# Exploring a nanobody interface with UPF0235 protein COA52_14510

The target is UPF0235 protein COA52_14510 from Alphaproteobacteria, or possibly one domain of it. The site spans strands and neighbouring loops, with a mixture of charged, polar and hydrophobic side chains.

Target sequence: MAADDHSDLRLFIGDSRAFNLRVTPNASANKIKLDNGSGRVSTPNSPGDSSGKPDDEKILRIYVTCAPEDGKANKAVIKLLAKALGVPKSGLQVIRGHKSRTKTIAFL

Starting nanobody (VHH): QVQLQESGGGLVQPGGSLRLSCAASGSIFDVYLMGWYRQAPGKQREQVATITSDGSTNYADSVKGRFTISRDNAKNTVYLQMNSLKPEDTAVYYCNAVEFDSRGRFYDSWGQGTQVTVSS

Backbone model:
Amino acid sequence: MAADDHSDLRLFIGDSRAFNLRVTPNASANKIKLDNGSGRVSTPNSPGDSSGKPDDEKILRIYVTCAPEDGKANKAVIKLLAKALGVPKSGLQVIRGHKSRTKTIAFL
Amino acid sequence: QVQLQESGGGLVQPGGSLRLSCAASGSIFDVYLMGWYRQAPGKQREQVATITSDGSTNYADSVKGRFTISRDNAKNTVYLQMNSLKPEDTAVYYCNAVEFDSRGRFYDSWGQGTQVTVSS
């Protein structure tokens, strides 16, 4: 995947030490996508939600061309994120969901 | 928010061993990642070893084969066995934990640090 401007990714992560994502292996191309999620119920009473719009239900999706087995997807996810964020691969770790499509990544 | 208590630092000769412990208390949620970082005078804090709740580990290249991190999830305690210590391992060692809180946020906690000195 070419190094695109990923300002939306940086905004989604913010200053957080860790973040969740969903992985699709065996994809046609490596891609990072920030989609509206399912399952969020927007309410005017939500803390910090002065407008009442459902604007914080984003899901970070990572598409990788490799197979899901033997840690290949995890390696590909780390490589793609490191390039997109401009950080070394050694500065990121999968900390939950090693064998799951839903994963948590931490900055080391 | 979790509170972290380190122990086991001290003075040791080159080639010696120490075992650091870090007990986490006060947490009501899963601690996703625990680990050890170190900072020598005039240098930036660096990752030494991390361990996930399911036992996956990560080590800095400079300590691989000499240090071993382990975790007792029932006690929320991590240990760092440090063998074959070198003067370059001299630093303050900090425990770190990453947790997911009740408000849906990831954040981390740090211990106060324990001094390790490797010197004749």

All structures here are computer models, and all binding effects are predicted from them rather than measured. Numbering runs sequentially along each chain, without an antibody scheme. Substitutions always belong to the binder, whose variable loops are CDR1, CDR2 and CDR3.

## L33I, F106G and D108S

Binder Leu33 rests on target Ile95, Phe106 covers target Ala18, Phe19, Asn20 and Thr104, and Asp108 forms a salt bridge with target Arg17. Predicted engagement of the target wanes, so the starting design stays.

The pose shifts. Ile33 still meets Ile95, Gly106 hydrogen-bonds to the target backbone, and binder Phe100 takes over much of the vacated patch. This apparently cannot offset losing the original ring and salt bridge.

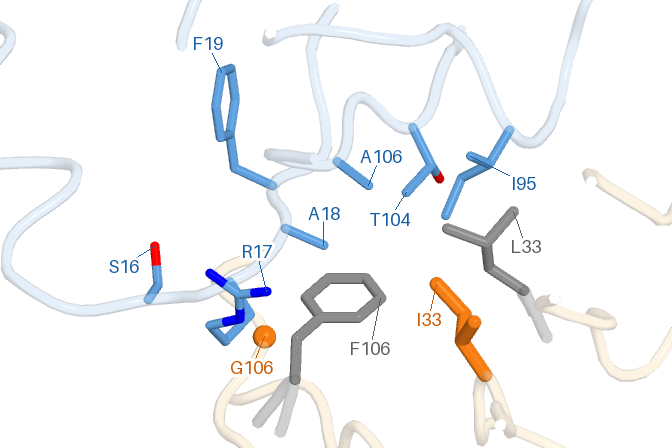
F106G and L33I, with old side chains gray, new ones orange, and target residues including Ala18, Ile95 and Thr104 blue. Here and below, any dashes link polar atoms that lie close in one sampled model; the text goes by what most predictions agree on, which may be fewer bonds.

## T50I and S56T

In CDR2, Thr50 hydrogen-bonds to target Gln93, while Ser56 grazes target Gln93 and His98. In our computational screen, this pair is predicted to weaken binding greatly and is dropped.

No reliable pose emerges. Isoleucine cannot supply threonine's hydrogen bond, which is one plausible cause.

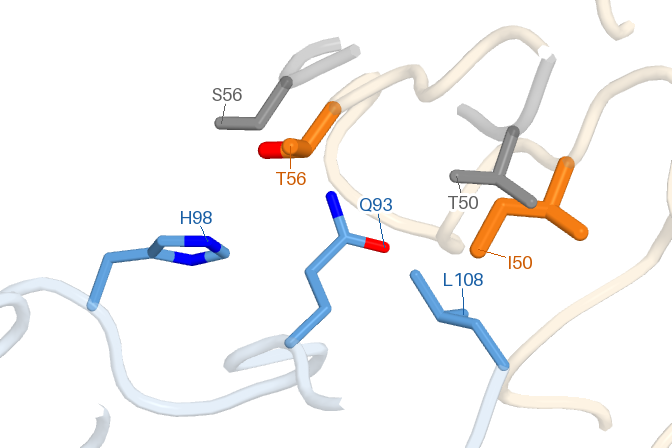
T50I and S56T with target Gln93, His98 and Leu108.

## S56I, F100E and F106Y

Binder Ser56 skims the site, Phe100 has no stable partner, and Phe106 covers the patch around target Asn20. Applied to this binder, the substitutions are predicted to benefit binding, giving the best design so far.

Ile56 leans on target His98, and Glu100 forms a salt bridge with target Arg96. Tyr106 keeps most of the ring packing and adds hydrogen bonds to target Asn20, Arg96 and Thor104, plus one from its backbone to target Ser16. Any of these gains could contribute.

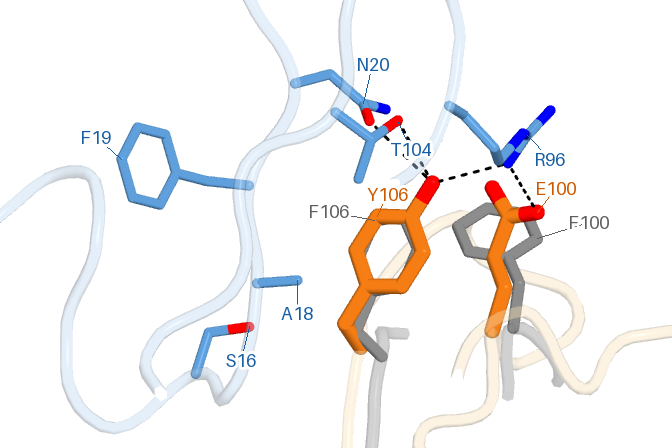
F106Y and F100E with target Asn20, Arg96 and Thr104.

## E99Y and Y107R

In CDR3, Glu99 makes no lasting contact and Tyr107 only brushes target Arg17. This variant's predicted binding outperforms the best design so far, and both substitutions carry forward.

Neither new side chain settles against the target in this model, and binder Tyr106 loses its bond to target Ser16. The contacts do not explain the gain.

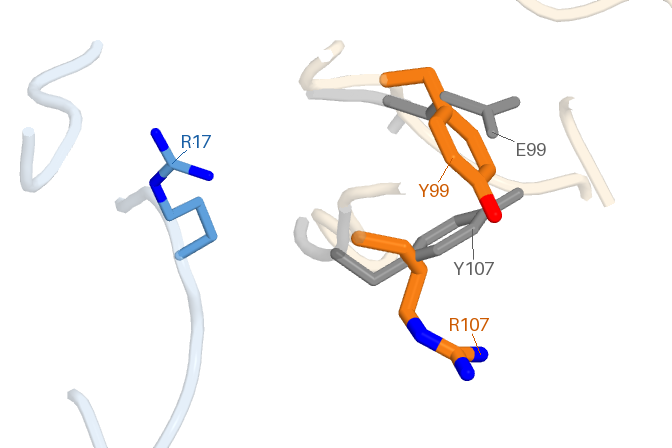
Y107R and E99Y with target Arg17.

## I56S, Y106F and D108S

Binder Ile56 touches target His98, Tyr106 hydrogen-bonds to target Asn20, and Asp108 pairs with target Arg17. Once these substitutions are made, the binder is expected to bind far more loosely, so they are discarded.

The pose is uncertain. Earlier models accommodate Ser56 and Phe106, which casts suspicion on the lost Asp108 charge without isolating it.

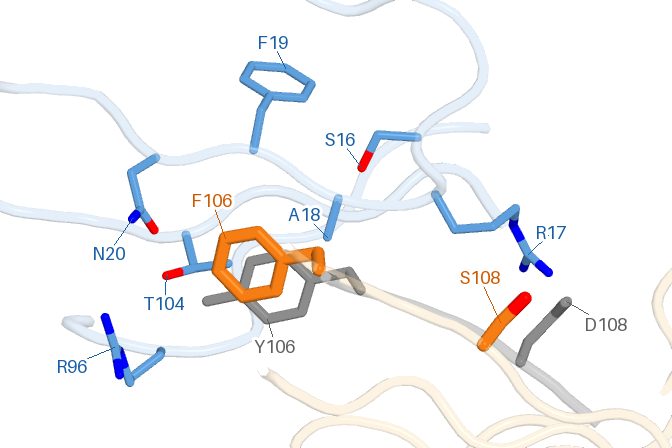
Y106F and D108S with target Arg17, Asn20 and Thr104.

## Y32R and T50D

Tyr32 in CDR1 lies against target Arg96 and hydrogen-bonds to it, while binder Thr50 bonds to target Gln93. Modelled engagement falls sharply, and neither substitution is kept.

The variant cannot be placed with confidence. Arg32 may repel Arg96, and Asp50 may be costly to remove from water.

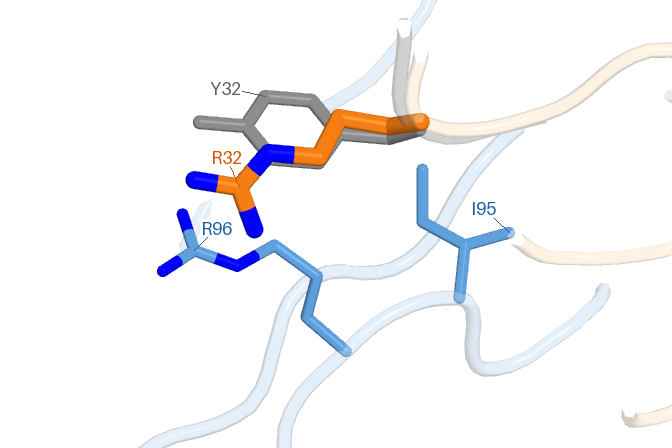
Y32R, laid onto the earlier design's pose, with target Ile95 and Arg96.

## L33F and Y106N

Binder Leu33 contacts target Ile95, and Tyr106 spans target Ala18, Asn20 and Thr104. The screen predicts much weaker binding, so the pair is set aside.

Phe33 still meets Ile95. Asn106 keeps Ala18 and the Asn20 hydrogen bond but loses the other packing, suggesting that a polar group alone cannot replace the ring.

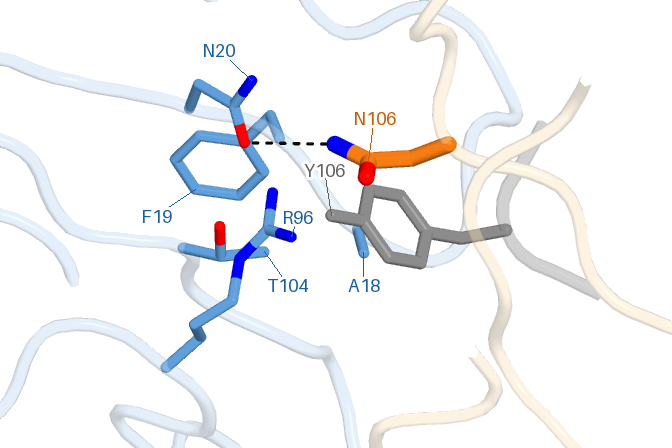
Y106N with target Ala18, Asn20 and Thr104.

## V31I, I56S and E100A

Binder Val31 lacks a regular partner, Ile56 touches target His98, and Glu100 now only grazes target Arg96. Together the substitutions are predicted to be roughly neutral for binding, and the best design so far stands.

Ile31 and Ala100 make no lasting contact, and Ser56 hardly reaches His98. Packing there appears dispensable.

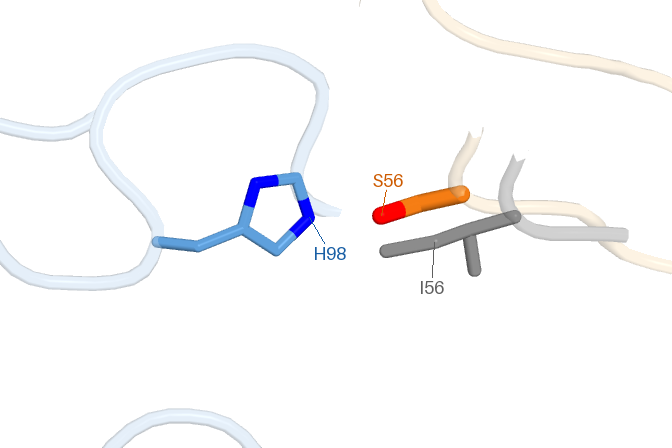
I56S with target His98.

## I56S, Y106K and D108S

Binder Ile56, Tyr106 and Asp108 meet target His98, the Asn20 patch and Arg17, respectively. Computed binding falls far below the best design so far, which stays.

No dependable pose results. Flexible lysine is probably a poor substitute for a flat ring, and serine cannot form the Arg17 salt bridge.

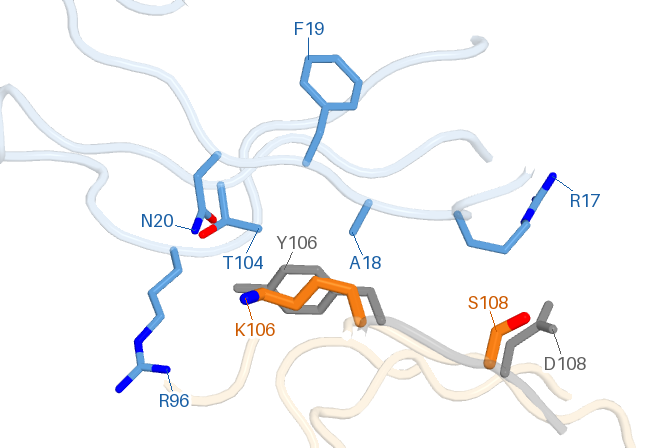
Y106K and D108S with target Arg17, Asn20 and Thr104.

## Y32S, Y106E and D108E

Binder Tyr32 holds target Arg96, Tyr106 covers the target's Asn20 patch, and Asp108 pairs with target Arg17. With these substitutions, the binder is expected to bind much more loosely, and they are rejected.

The interface is unresolved. Removing both rings is a likely cost, and Glu108, though still acidic, may be too long.

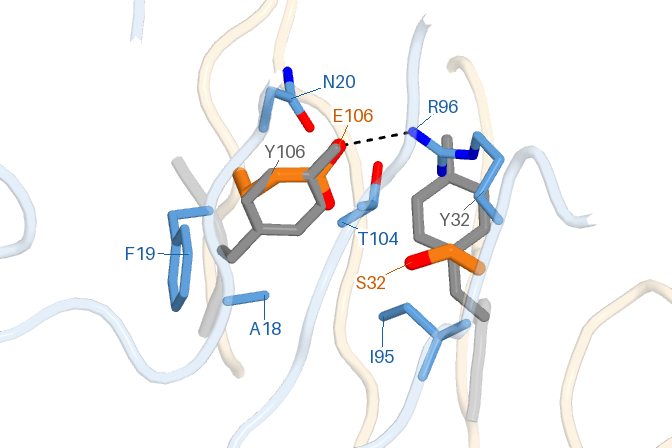
Y106E and Y32S with target Asn20, Arg96 and Thr104.

## Y32L and D108G

Binder Tyr32 and Asp108 engage target Arg96 and Arg17, respectively. Predicted engagement declines, so both original residues remain.

Leu32 nestles against target Ile95 and Arg96, and binder Asp30 gains a salt bridge to Arg96. However, Arg17 loses its salt bridge and its hydrogen bond with binder Tyr37, which probably outweighs those gains.

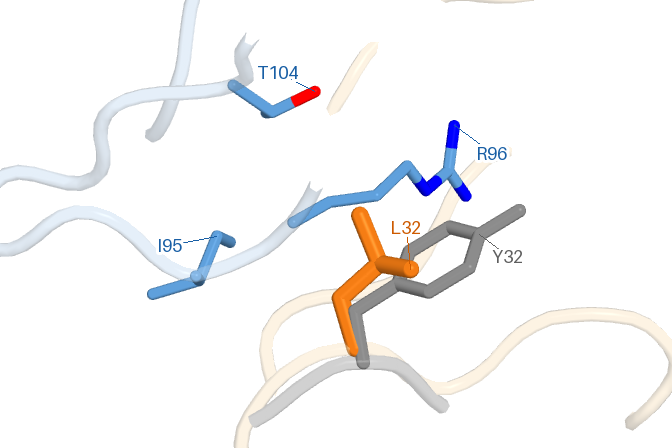
Y32L with target Ile95, Arg96 and Thr104.

## Y32F, T52N and I56L

Binder Tyr32, Thr52 and Ile56 contact target Arg96, Ile95 and His98, respectively. Our screen predicts greatly weakened binding, and the variant is dropped.

Phe32 and Leu56 keep their packing, although the Arg96 hydrogen bond disappears. Asn52 trades packing against Ile95 for a bond to its backbone, perhaps a poor exchange beside a hydrophobic side chain.

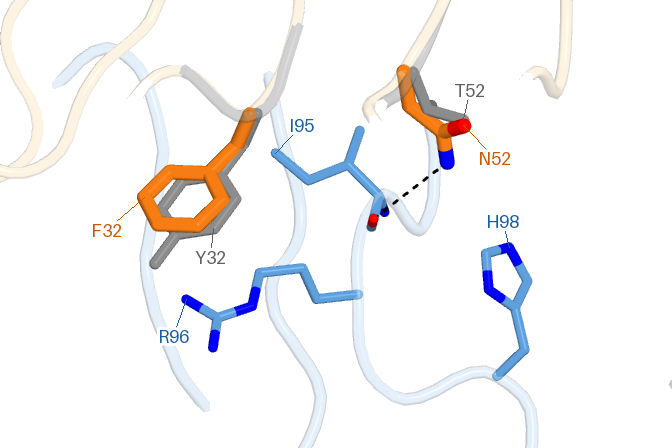
T52N and Y32F, with the old binder laid onto the new pose, beside target Ile95, Arg96 and His98.

## Y32H and D101V

Binder Tyr32 bonds to target Arg96, while Asp101 has no consistent contact. Applied here, the pair is predicted to benefit binding and becomes the best design so far.

His32 lies against Arg96 without the hydrogen bond. Binder Tyr106 gains backbone hydrogen bonds with target Ser16 and Arg17, plus packing against Arg17. CDR3 may be seated better, but neither substitution can claim the credit alone.

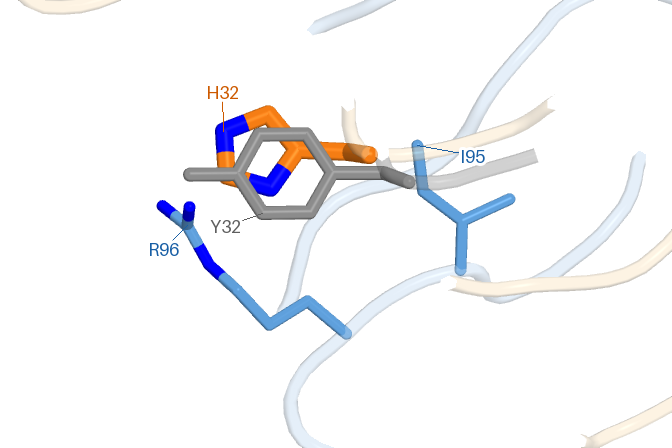
Y32H with target Ile95 and Arg96.

## L33F, R105A and R107K

Binder Leu33 touches target Ile95, Arg105 brushes target Ser16, and Arg107 now forms a salt bridge with target Asp15. Predicted binding underperforms the best design so far, which is retained.

Phe33 additionally reaches target Gln93, Ala106 and Leu108, but Ala105 and Lys107 lack stable partners, and binder Tyr106 loses its backbone bonds. The extra packing seemingly cannot compensate for a looser CDR3.

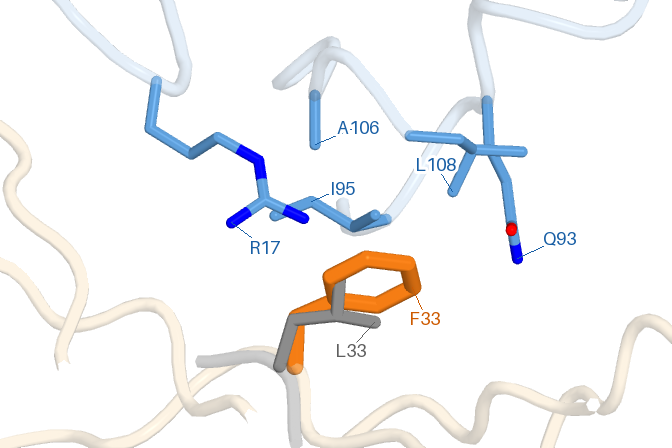
L33F with target Gln93, Ile95, Ala106 and Leu108.

## H32Y, I56S and R105K

Binder His32 contacts target Arg96, Ile56 meets target His98, and Arg105 skims target Ser16. Once substituted, the binder is expected to bind about as before, so nothing carries forward.

Tyr32 and Lys105 preserve their predecessors' contacts. Ser56 largely releases His98, but binder Asp54 gains a hydrogen bond to it, possibly compensating.

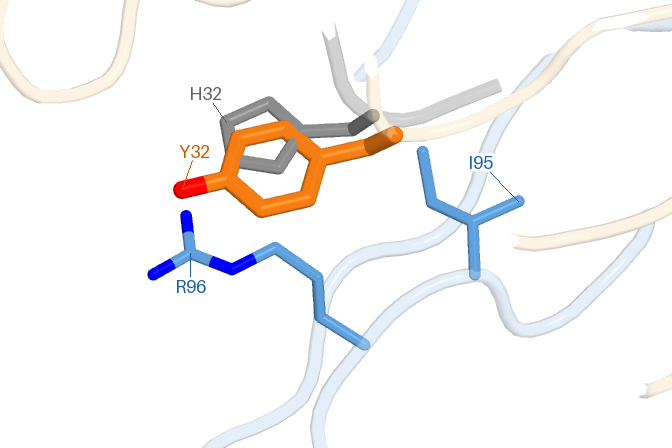
H32Y with target Ile95 and Arg96.

## H32D and L33T

Binder His32 and Leu33 sit against target Arg96 and Ile95. Computed engagement drops steeply, and the pair is discarded.

Asp32 forms a salt bridge with Arg96 while binder Glu100 loses its own, so one charge pair merely replaces another. Thr33 still touches Ile95 but probably offers less hydrophobic cover.

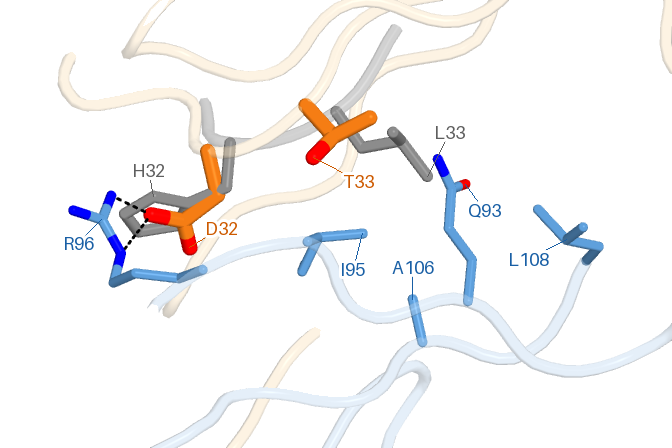
L33T and H32D with target Gln93, Ile95 and Arg96.

## L33P, I56L and R105V

Binder Leu33 meets target Ile95, Ile56 meets target His98, and Arg105 grazes target Ser16. The screen predicts far weaker binding, so none is kept.

The replacements retain those contacts, yet target Arg96 loses both binder His32 and Glu100. Proline's constrained backbone may distort CDR1 and its surroundings.

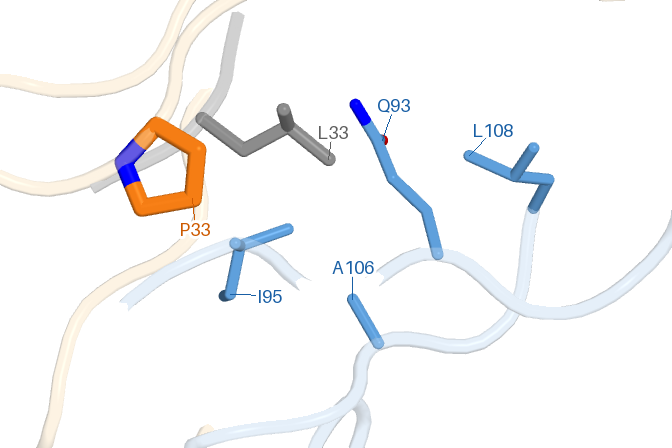
L33P with target Gln93, Ile95, Ala106 and Leu108.

## I56Y, R103K and R105N

Binder Ile56 rests on target His98, Arg103 has no steady partner, and Arg105 brushes target Ser16. These substitutions are predicted to be about neutral for binding and are not adopted.

Tyr56 maintains the His98 contact, while Lys103 and Asn105 stay peripheral, which may explain the tolerance.

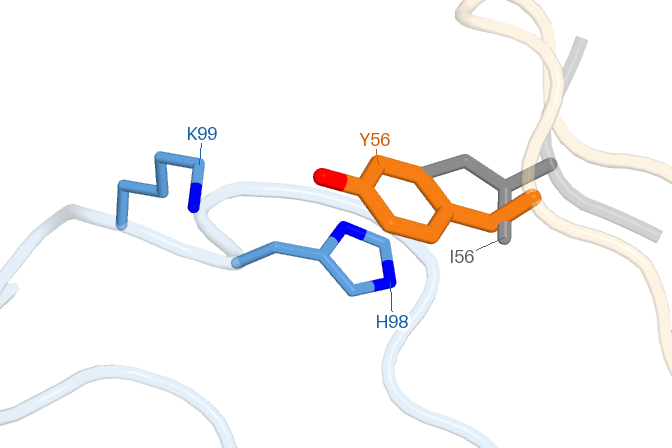
I56Y with target His98 and Lys99.

## I28T and D54E

Neither binder Ile28 nor Asp54 consistently touches the target. This variant's predicted binding roughly parallels the best design so far, which stays.

Thr28 remains uninvolved and Glu54 only just reaches target His98, so the interface probably changes little.

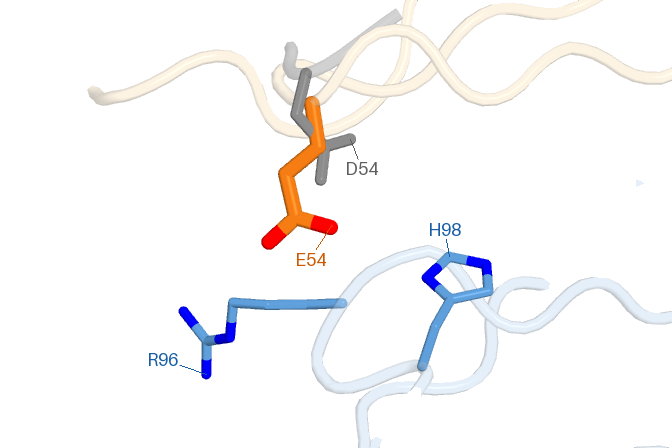
D54E with target Arg96 and His98.

## The resulting design: Y32H, S56I, E99Y, F100E, D101V, F106Y and Y107R

The best design overall has a confidently modelled interface and is predicted to bind far better than the start.

Final sequence: QVQLQESGGGLVQPGGSLRLSCAASGSIFDVHLMGWYRQAPGKQREQVATITSDGITNYADSVKGRFTISRDNAKNTVYLQMNSLKPEDTAVYYCNAVYEVSRGRYRDSWGQGTQVTVSS

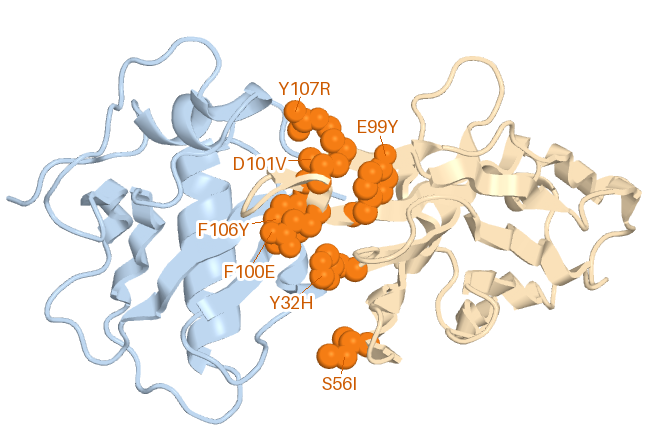
The whole final complex, with the target pale blue, the binder pale orange and side chains that differ from the start as orange spheres.

## What this target wants from a binder

Every variant combines substitutions, so preferences at single positions are inferences.

In CDR3, the predictions favor tyrosine at 106, covering target Ala18, Asn20 and Thr104 while hydrogen-bonding to Asn20. They also favor aspartate at 108, which holds target Arg17 alongside binder Tyr37, Asn96 and Val98. Binder Arg107 and Glu100 complement target Asp15 and Arg96, although those salt bridges come and go between models.

Across the site, they favor histidine or tyrosine at binder position 32 against target Arg96, Leu33 and Thr52 around target Ile95, and Thr50 bonding to target Gln93. Binder positions 28, 31, 54, 56, 103 and 105 appear more forgiving.

The predictions argue against removing the rings at 32 or 106, replacing Asp108, reshaping Leu33, or exchanging the threonines at 50 and 52. A new contact is no assurance of stronger predicted binding when it comes at the cost of an established one.